# Antibody mutations against Spo0A

A tyrosine flanked by glutamates and a glutamine stands out on the helical, largely acidic site of Spo0A that this antibody Fv covers. Spo0A is a sporulation initiation factor, and this sequence, possibly a single domain, comes from Erysipelotrichaceae. All structures and binding effects here are model predictions, and experiments could show something different.

Target: MEDVIMQQIVNIIAKDENRREEEVYQDMCVAIDCAYDHEDASIREQWRKIPHAQDKPTPQEVIAYFADNLQVHSNVRNFQK

Starting Fv: VH: QVQLVQSEAEVKKPGSSVKVSCKASGGTSNTPIDSWVRQAPGQGLEWMGGIYPNSGRTNYAQKFQGRVTITADKSTSTAYMELSSLRSEDTAVYYCARLVYIIDSDRAIQFVYWGQGTLVTVSS VL: DIQMTQSPSSLSASVGDRVTITCRASQSIIYSLNWYQQKPGKAPKLLIYAASNLQSGVPSRFSGSGSGTDFTLTISSLQPEDFATYYCQQQYSSIYTFGQGTKVEIK

Folding the sequences together gives this model.
């Protein structure tokens, strides 16, 4: 269910950027890993506010968090970077 | 280029503890994730646990929860894995492994670097 | 912990054969799957990351596919240096579980 929505989002981004879905999803996961253990503690603290079922947030959880906080468009673009 | 050098092989008695070190040299600023993986003779790879080097946060496989402790000393670029209450089935080669991300042309590329392995033998 | 099940546990093949190894996750891991090669007495070597991305220096006869729970490693034309044990590993959670391995032997 969440995976279906996530695959739709990844598909849209991949088409828009002319990239493979696997690369797009990998970039999201890497961005989260880098932010979650960022050398700057203030960045780590921001990302730890994102609810997560496991030991770190998934791309699905990050997108859901920002969608609920009415910051979806600007934060989704930054997330991809 | 990252190089990981592990401490020497050890022979331990049941019920004791072992602490294996892994010293990194060379490297990258991209946030590595350090893992410990073991392999018993003739068996497969078994992920034990990992540490985020900046925060020091650890994650352990359920099988090892309560017996394994992973630490890191950033000032010496050395990670440690300590396994307590050793049993004969803990006889294995213990590897440290470092996951590294490289950003190339706005793509994330993975590299994994491995230590040489440390044989720990548990026998009475 | 997410369980990873490889099939087959071992196989025998000849040089030039097409070899297919499968890996199944106990839950969806989307694309977060790596493949490793290990030869006796050596540390494992990363072949493929994120299901289908070939690592630098890995021959193009290796390919990966799949998403969700079912993944495949394919060697299109087996070479003598490819006789080894192959492992999948998930990176979806921070508990980076390996499959049990698939030994590829000479027939």
């Amino acid at each position: 269910m969440e995976d279906v929505i996530m695959q739709q989002i990844v598909n849209i981004i991949a088409k828009d950027e002319n990239r493979r879905e696997e690369e797009v999803y990998q970039d999201m996961c890497v961005a989260i890993d880098c932010a979650y253990d960022h050398e700057d503690a203030s960045i780590r603290e921001q990302w730890r506010k994102i609810p997560h079922a496991q030991d770190k947030p998934t791309p699905q959880e990050v997108i859901a968090y920002f969608a609920d906080n009415l910051q979806v468009h600007s934060n989704v673009r930054n997330f991809q970077k | 280029q990252v190089q990981l050098v592990q401490s020497e092989a050890e022979v331990k008695k049941p019920g004791s503890s072992v602490k294996v070190s892994c010293k990194a040299s060379g490297g990258t600023s991209n946030t590595p994730i350090d893992s410990w993986v073991r392999q018993a003779p003739g068996q497969g790879l078994e992920w034990m646990g990992g540490i985020y080097p900046n925060s020091g946060r650890t994650n352990y496989a359920q099988k090892f929860q309560g017996r394994v402790t992973i630490t890191a000393d950033k000032s010496t670029s050395t990670a440690y894995m300590e396994l307590s209450s050793l049993r004969s089935e803990d006889t294995a080669v213990y590897y440290c492994a470092r996951l590294v991300y490289i950003i190339d042309s706005d793509r994330a590329i993975q590299f994994v670097y491995w230590g040489q392995g440390t044989l720990v033998t548990v026998s009475s | 912990d997410i369980q990873m099940t490889q099939s087959p546990s071992s196989l025998s093949a000849s040089v030039g054969d097409r070899v297919t190894i499968t890996c199944r996750a106990s839950q969806s891991i989307i694309y977060s799957l790596n493949w490793y090669q290990q030869k006796p007495g050596k540390a494992p070597k990363l072949l493929i990351y994120a299901a289908s991305n070939l690592q630098s220096g890995v021959p193009s006869r290796f390919s990966g596919s799949g998403s969700g729970t079912d993944f495949t490693l394919t060697i299109s034309s087996l070479q003598p240096e490819d006789f080894a044990t192959y492992y999948c590993q998930q990176q979806y959670s921070s508990i980076y579980t390996f499959g049990q391995g698939t030994k590829v032997e000479i027939k």

Numbering is sequential along each chain. Antibody residues are marked VH or VL, and each candidate is compared with the parent sequence, the best design up to that point.

## VH Y52->H / VH A108->N

VH Y52 in CDR-H2 rests on target D37. VH A108 in CDR-H3 lies against target V30, and its backbone hydrogen-bonds to target D27.

The candidate ranks far worse and has no reliable pose. Either the smaller ring or the larger, polar residue beside the valine could be responsible.

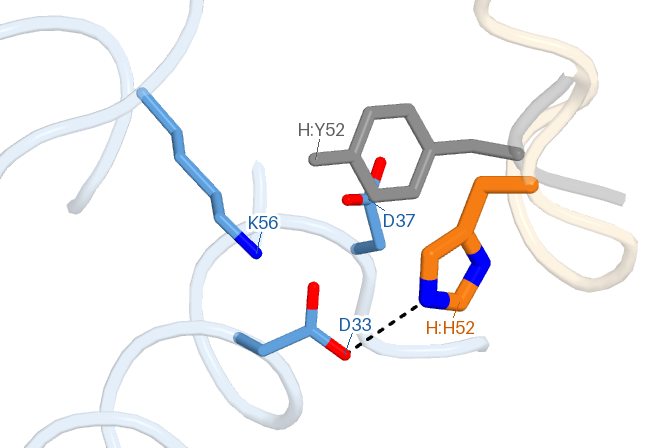
VH Y52->H near target D33, D37 and K56, with the old side chain gray, the new one orange and target residues blue. Only one of the repeated predictions is pictured each time, with dashes for its possible hydrogen bonds; the description keeps to bonds found in a majority of the models.

## VH N54->T / VH Y101->F / VL S32->A

VH N54 hydrogen-bonds to target D37 and touches E39. VH Y101 in CDR-H3 covers target V30 and D33, hydrogen-bonding to the latter. VL S32 grazes target Y25 and C29.

This candidate scores far below the parent sequence, and its placement is uncertain. Each mutation removes or reshapes a polar group, so lost hydrogen bonding is a plausible cause.

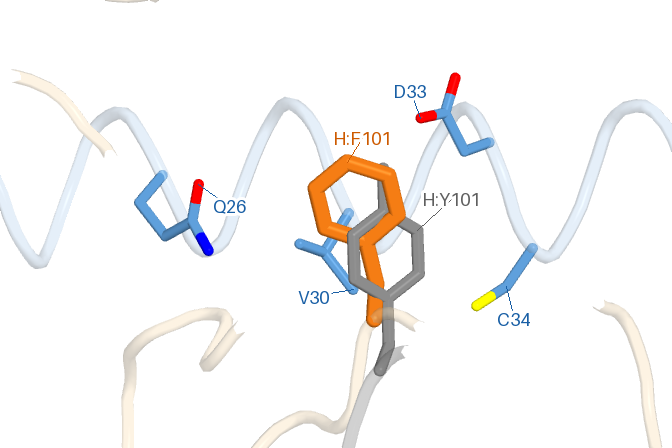
VH Y101->F, overlaid on the parent pose, with target Q26, V30, D33 and C34.

## VH Y52->N / VH A108->D

The mutations replace the VH Y52 ring on target D37 and the small VH A108 beside target D27 and V30.

Again the candidate ranks far worse, without a trustworthy pose. An aspartate could be repelled by target D27, though its effect cannot be separated from the loss of the ring.

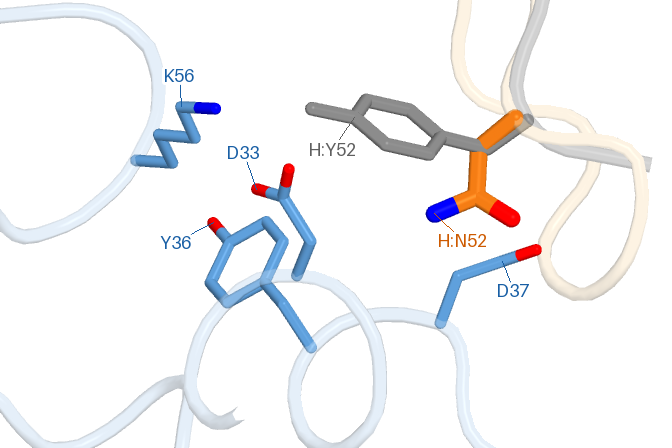
VH Y52->N, overlaid on the parent pose, with target D33, Y36, D37 and K56.

## VH Y101->L / VL Y96->W

VH Y101 supplies packing on target V30 and D33 and a hydrogen bond to D33. VL Y96 in CDR-L3 only brushes target D33 and K56.

The pair is predicted to bind more weakly. VH L101 keeps the packing but cannot form the hydrogen bond, and VL W96 finds no stable partner. VH T31 gains target C34 while VH N59 leaves target D55. The missing bond may contribute, as may the bulkier tryptophan.

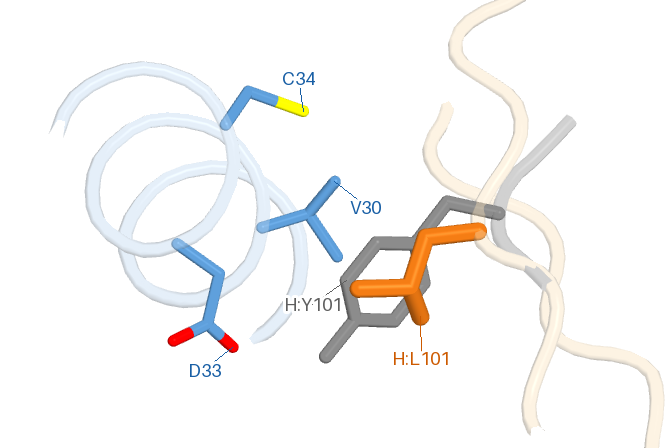
VH Y101->L beside target V30, D33 and C34.

## VH I103->Y / VL I95->L

Both isoleucines are peripheral: VH I103 in CDR-H3 skims target V30, and VL I95 in CDR-L3 skims target D55.

The candidate scores above the parent sequence and replaces it. Neither new residue holds a steady target contact, although VH Y52 gains a hydrogen bond to target D55. The benefit may be indirect, through loop shape.

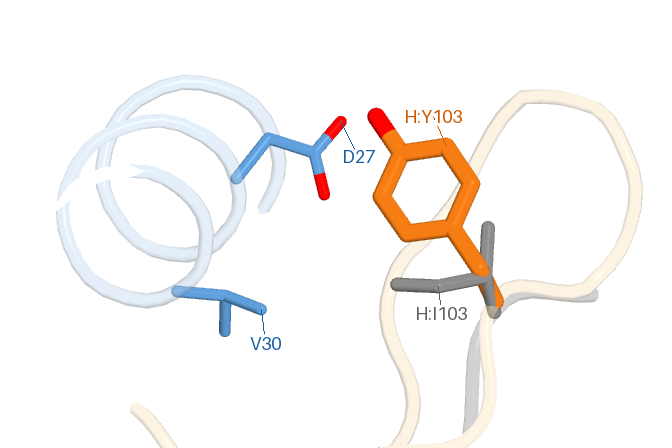
VH I103->Y near target D27 and V30.

## VH Q110->S / VL Y31->Q

VH Q110 hydrogen-bonds to target Q26. VL Y31 in CDR-L1 lies across target E21, E22 and Y25 and hydrogen-bonds to E21.

The result ranks far worse, with no dependable pose. Serine is probably too short to replace the glutamine, and glutamine lacks the tyrosine's broad face. Either loss could matter.

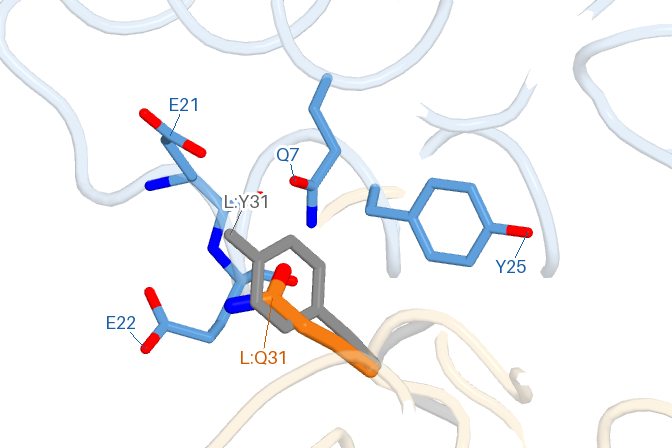
VL Y31->Q, overlaid on the parent pose, with target Q7, E21, E22 and Y25.

## VL I30->F / VL N53->L

VL I30 in CDR-L1 sits against target D3, M6 and Y25. VL N53 in CDR-L2 hydrogen-bonds to target R20.

This candidate is predicted to bind more tightly and becomes the parent sequence. VL F30 extends the packing to target Q7 and Q60, while VL L53 trades the hydrogen bond for contact with target R20, E22 and E23. VL Y31 gains a hydrogen bond to target Q7, and VH P32 leaves target D33. Broader packing likely explains the gain: a ring suits methionine and tyrosine, and leucine can rest on the carbon stems of charged side chains.

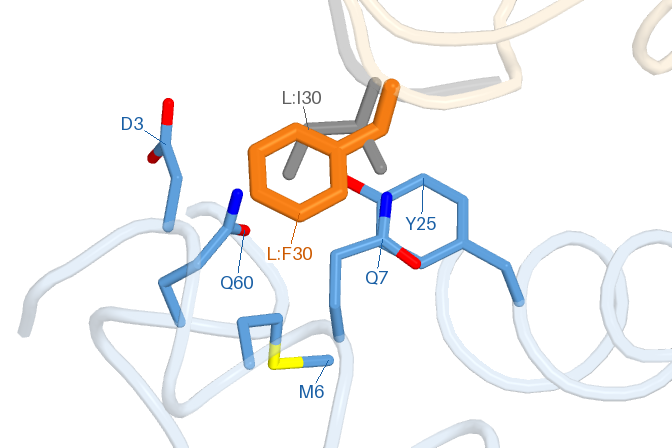
VL I30->F among target D3, M6, Q7, Y25 and Q60.

## VH S55->T / VH Y103->R / VL S28->L

VH S55 in CDR-H2 hydrogen-bonds to target D37 and touches R44. VH Y103 now rests on target V30, and VL S28 lies just within reach of target D3.

The candidate scores far below the parent sequence. VH T55 only packs on target D37, VH R103 grazes target V30 and A31, and VL L28 packs on target D3. VH Y101 also loses target D33, and VH Q110 its bond to target Q26. The added packing apparently cannot offset these losses.

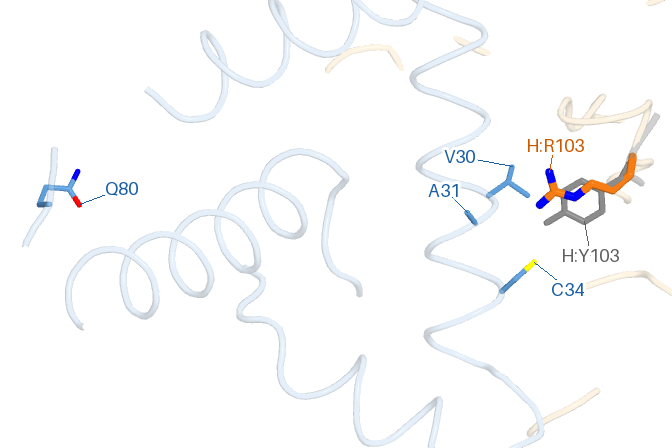
VH Y103->R with target V30, A31, C34 and Q80.

## VH P53->A / VL Y49->F

VH P53 makes slight contact with target D37, and the framework residue VL Y49 lies on target Q26.

Predicted binding is about the same, so the parent sequence stays. VL F49 preserves the packing, suggesting that the hydroxyl is dispensable. The VH A53 backbone hydrogen-bonds to target D37, while VH R57 loses a bond to target Y36.

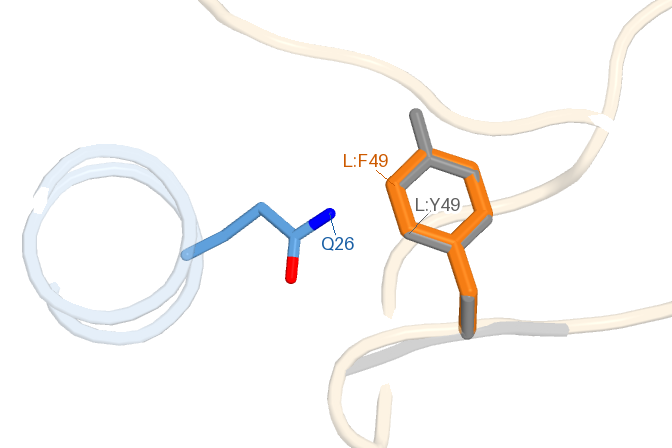
VL Y49->F against target Q26.

## VH Y103->I / VL F30->I / VL L53->N

These mutations restore starting residues. VH Y103 covers target V30, VL F30 spans target D3, M6, Q7, Y25 and Q60, and VL L53 lies along target R20, E22 and E23.

The reversion ranks far worse. VH I103 hardly reaches the valine, VL I30 loses target M6 and Q7, and VL N53 exchanges packing for its old bond to target R20. This supports the value of the three residues as a group.

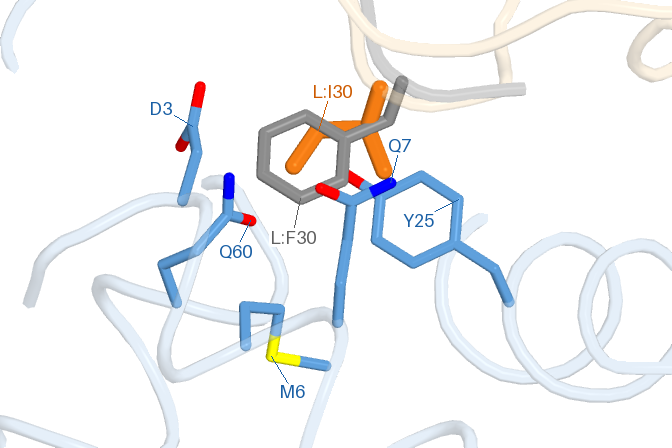
VL F30->I with target D3, M6, Q7, Y25 and Q60.

## VH Y52->R / VL A50->G

VH Y52 packs on target D37 and hydrogen-bonds to D55. VL A50 in CDR-L2 touches target Q26.

The candidate scores level with the parent sequence and is not kept. VH R52 forms a salt bridge with target D33 and packs on Y36 and D37, but approaches the positive K56. VL G50 largely lets go of target Q26, which VL L53 picks up. Gains and losses may cancel.

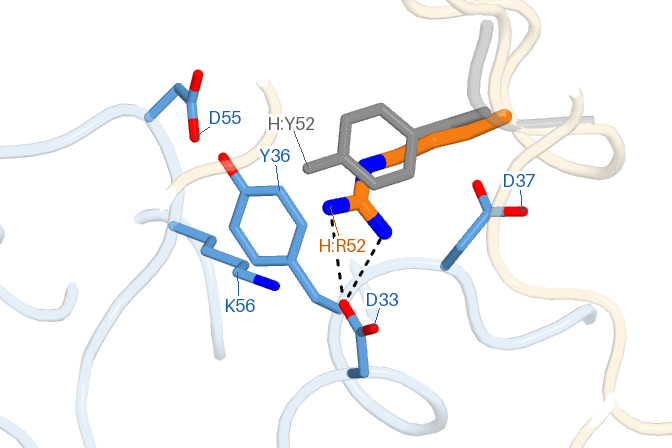
VH Y52->R among target D33, Y36, D37, D55 and K56.

## VH Y52->K / VH P53->L / VH V100->Q

VH Y52 contacts target D37 and D55, VH P53 brushes target D37, and VH V100 in CDR-H3 has no lasting target contact.

The trio ranks better and becomes the parent sequence. VH K52 packs on target D37, while VH L53 and VH Q100 have no steady target partners. VH N54 releases target D37, VH S55 packs on it, and VH R57 forms a salt bridge with it. VH T31 gains target C34. A rearranged, more positive CDR-H2 plausibly suits this acidic patch, but no single mutation can take the credit.

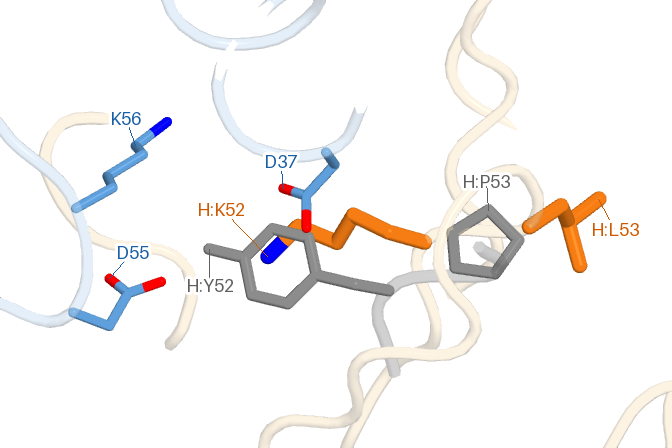
VH Y52->K / VH P53->L near target D37, D55 and K56.

## VH D106->R / VL S52->M

VH D106 in CDR-H3 skirts target R19 and D27. VL S52 hydrogen-bonds to target R20 and E22 and packs on E22.

The ranking is essentially unchanged, and the parent sequence stays. VH R106 remains marginal, and VL M52 keeps only the packing. Those hydrogen bonds may be worth little if water can replace them.

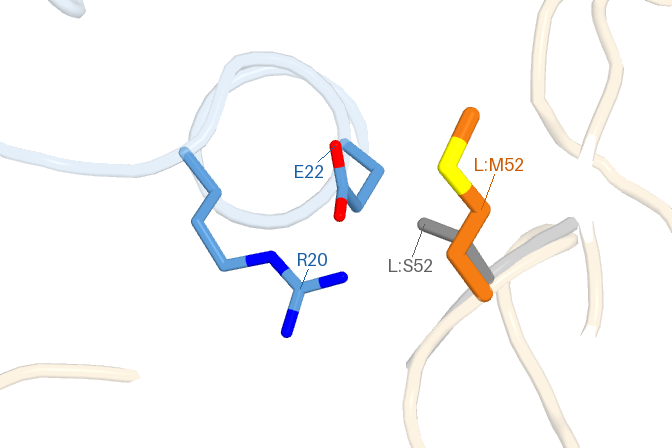
VL S52->M beside target R20 and E22.

## VH T31->L / VH I33->V

In CDR-H1, VH T31 rests on target C34 and VH I33 grazes target D33.

Binding is predicted to be weaker. Neither replacement keeps a stable target contact. VH Y101 leaves target D33 and gains Q26, VH Y103 picks up target C34, and VH R57 loses its bond to the target D55 backbone. CDR-H1 may help position the neighboring loops.

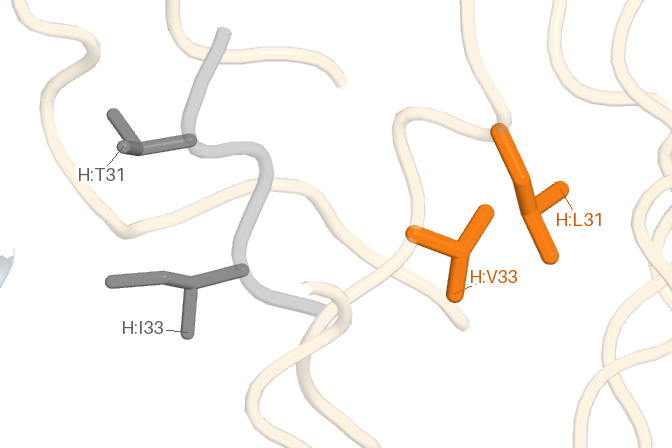
VH T31->L / VH I33->V, with the earlier binder overlaid on the new pose and no target residue close enough to draw.

## VH N59->L / VH Y101->L / VL Y92->I

VH N59 lightly touches target D55. VH Y101 covers target V30 and bonds to D33, and VL Y92 in CDR-L3 packs on target Q54 and T58.

The candidate ranks about even and is not adopted. VH L59 stays marginal, VH L101 only brushes target Q26 and V30, and VL I92 packs on target Y25 and T58. New hydrogen bonds join VH Y103 to target D27 and VL S93 to target D55, while VH R107 loses its salt bridge to target E23 and VH A108 its bond to target D27. Other contacts can apparently compensate for VH Y101.

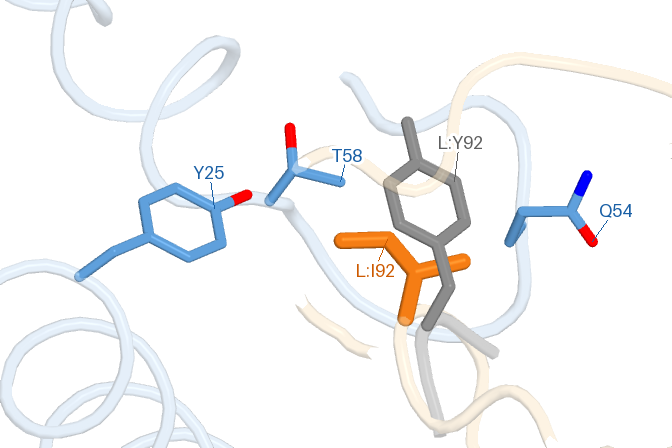
VL Y92->I with target Y25, Q54 and T58.

## VH Y103->I / VL F30->G / VL L53->N

In this parent sequence VH Y103 skims target V30 and A31, VL F30 covers target D3, M6 and Y25, and VL L53 lines target R20, E22 and E23.

The candidate scores far below it. VH I103 and VL G30 have no steady contacts, and VL N53 bonds only to target R20. VH Y101 loses target D33, and VH Q110 its bond to target Q26. Stripping away VL packing may loosen the whole interface.

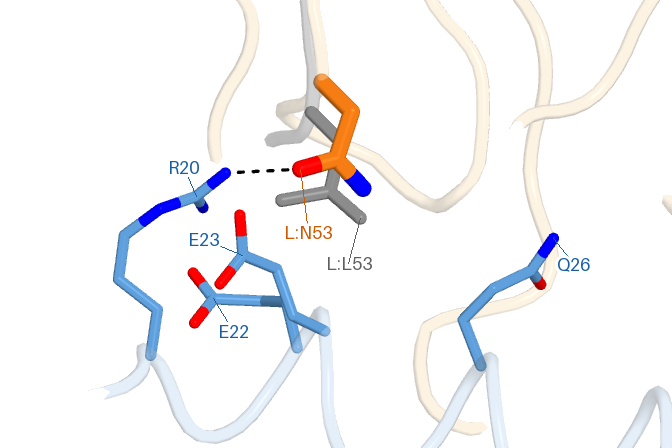
VL L53->N with target R20, E22, E23 and Q26.

## VH S55->L / VH Y101->W / VL S94->A

Each original residue has a hydroxyl and a hydrogen bond: VH S55 to target D37, VH Y101 to target D33, and VL S94 to target D55.

The candidate is predicted to bind far more weakly. VH L55 packs on target D37 and R44, VH W101 lies on target Q26 and V30, and VL A94 retains packing and a backbone bond at target D55. Removing side-chain partners from all three aspartates at once is probably costly.

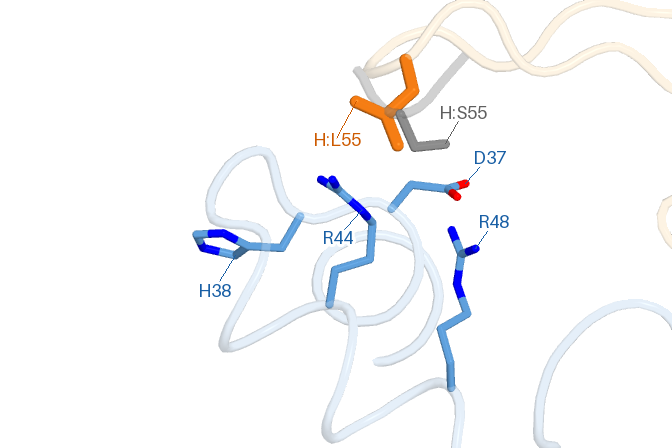
VH S55->L among target D37, H38, R44 and R48.

## VH S55->N / VL F30->Y

VH S55 bonds to target D37 and packs on D37 and R44. VL F30 rests on target D3, M6 and Y25.

The pair ranks worse. VH N55 preserves the serine's contacts. VL Y30 hydrogen-bonds to target D3 and reaches Q60 but leaves M6. VL Y31 loses its bond to target Q7, and VH Y101 its packing on target D33. The added hydroxyl may draw the ring off the methionine, though the asparagine could also contribute.

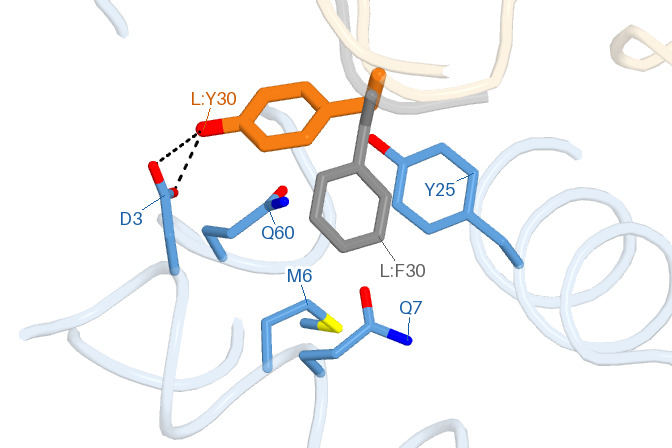
VL F30->Y with target D3, M6, Q7, Y25 and Q60.

## The final sequence and what Spo0A asks of a binder

The best design carries VH Y52->K / VH P53->L / VH V100->Q / VH I103->Y and VL I30->F / VL N53->L / VL I95->L. It ranks far better than the start, with a confidently modelled interface.

Final Fv: VH: QVQLVQSEAEVKKPGSSVKVSCKASGGTSNTPIDSWVRQAPGQGLEWMGGIKLNSGRTNYAQKFQGRVTITADKSTSTAYMELSSLRSEDTAVYYCARLQYIYDSDRAIQFVYWGQGTLVTVSS VL: DIQMTQSPSSLSASVGDRVTITCRASQSIFYSLNWYQQKPGKAPKLLIYAASLLQSGVPSRFSGSGSGTDFTLTISSLQPEDFATYYCQQQYSSLYTFGQGTKVEIK

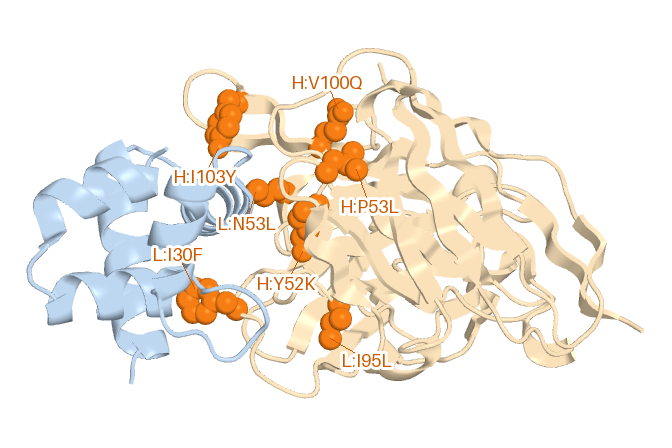
The final complex, with the target pale blue, the binder pale orange and side chains that differ from the start as orange spheres.

On the VL side, the predictions favor broad packing: phenylalanine at VL 30 over target M6 and Y25, tyrosine at VL 31 across target E21, E22 and Y25, and leucine at VL 53 along target R20, E22 and E23.

Around the target's aspartates, they favor hydrogen-bond donors and positive charge. VH K52, VH S55 and VH R57 surround target D37, while VH R57 and VL S94 hold target D55. In CDR-H3, VH Y101 meets target D33, the small VH A108 fits against target D27 and V30, and VH Q110 reaches target Q26. Tyrosine is preferred at VH 103 despite its light contact.

The predictions argue against shrinking the VL packing residues, placing larger polar groups at VH 108, replacing VH S55, or removing several aspartate partners together. Because every candidate combines mutations, these preferences are firmer for groups of residues than for any one position.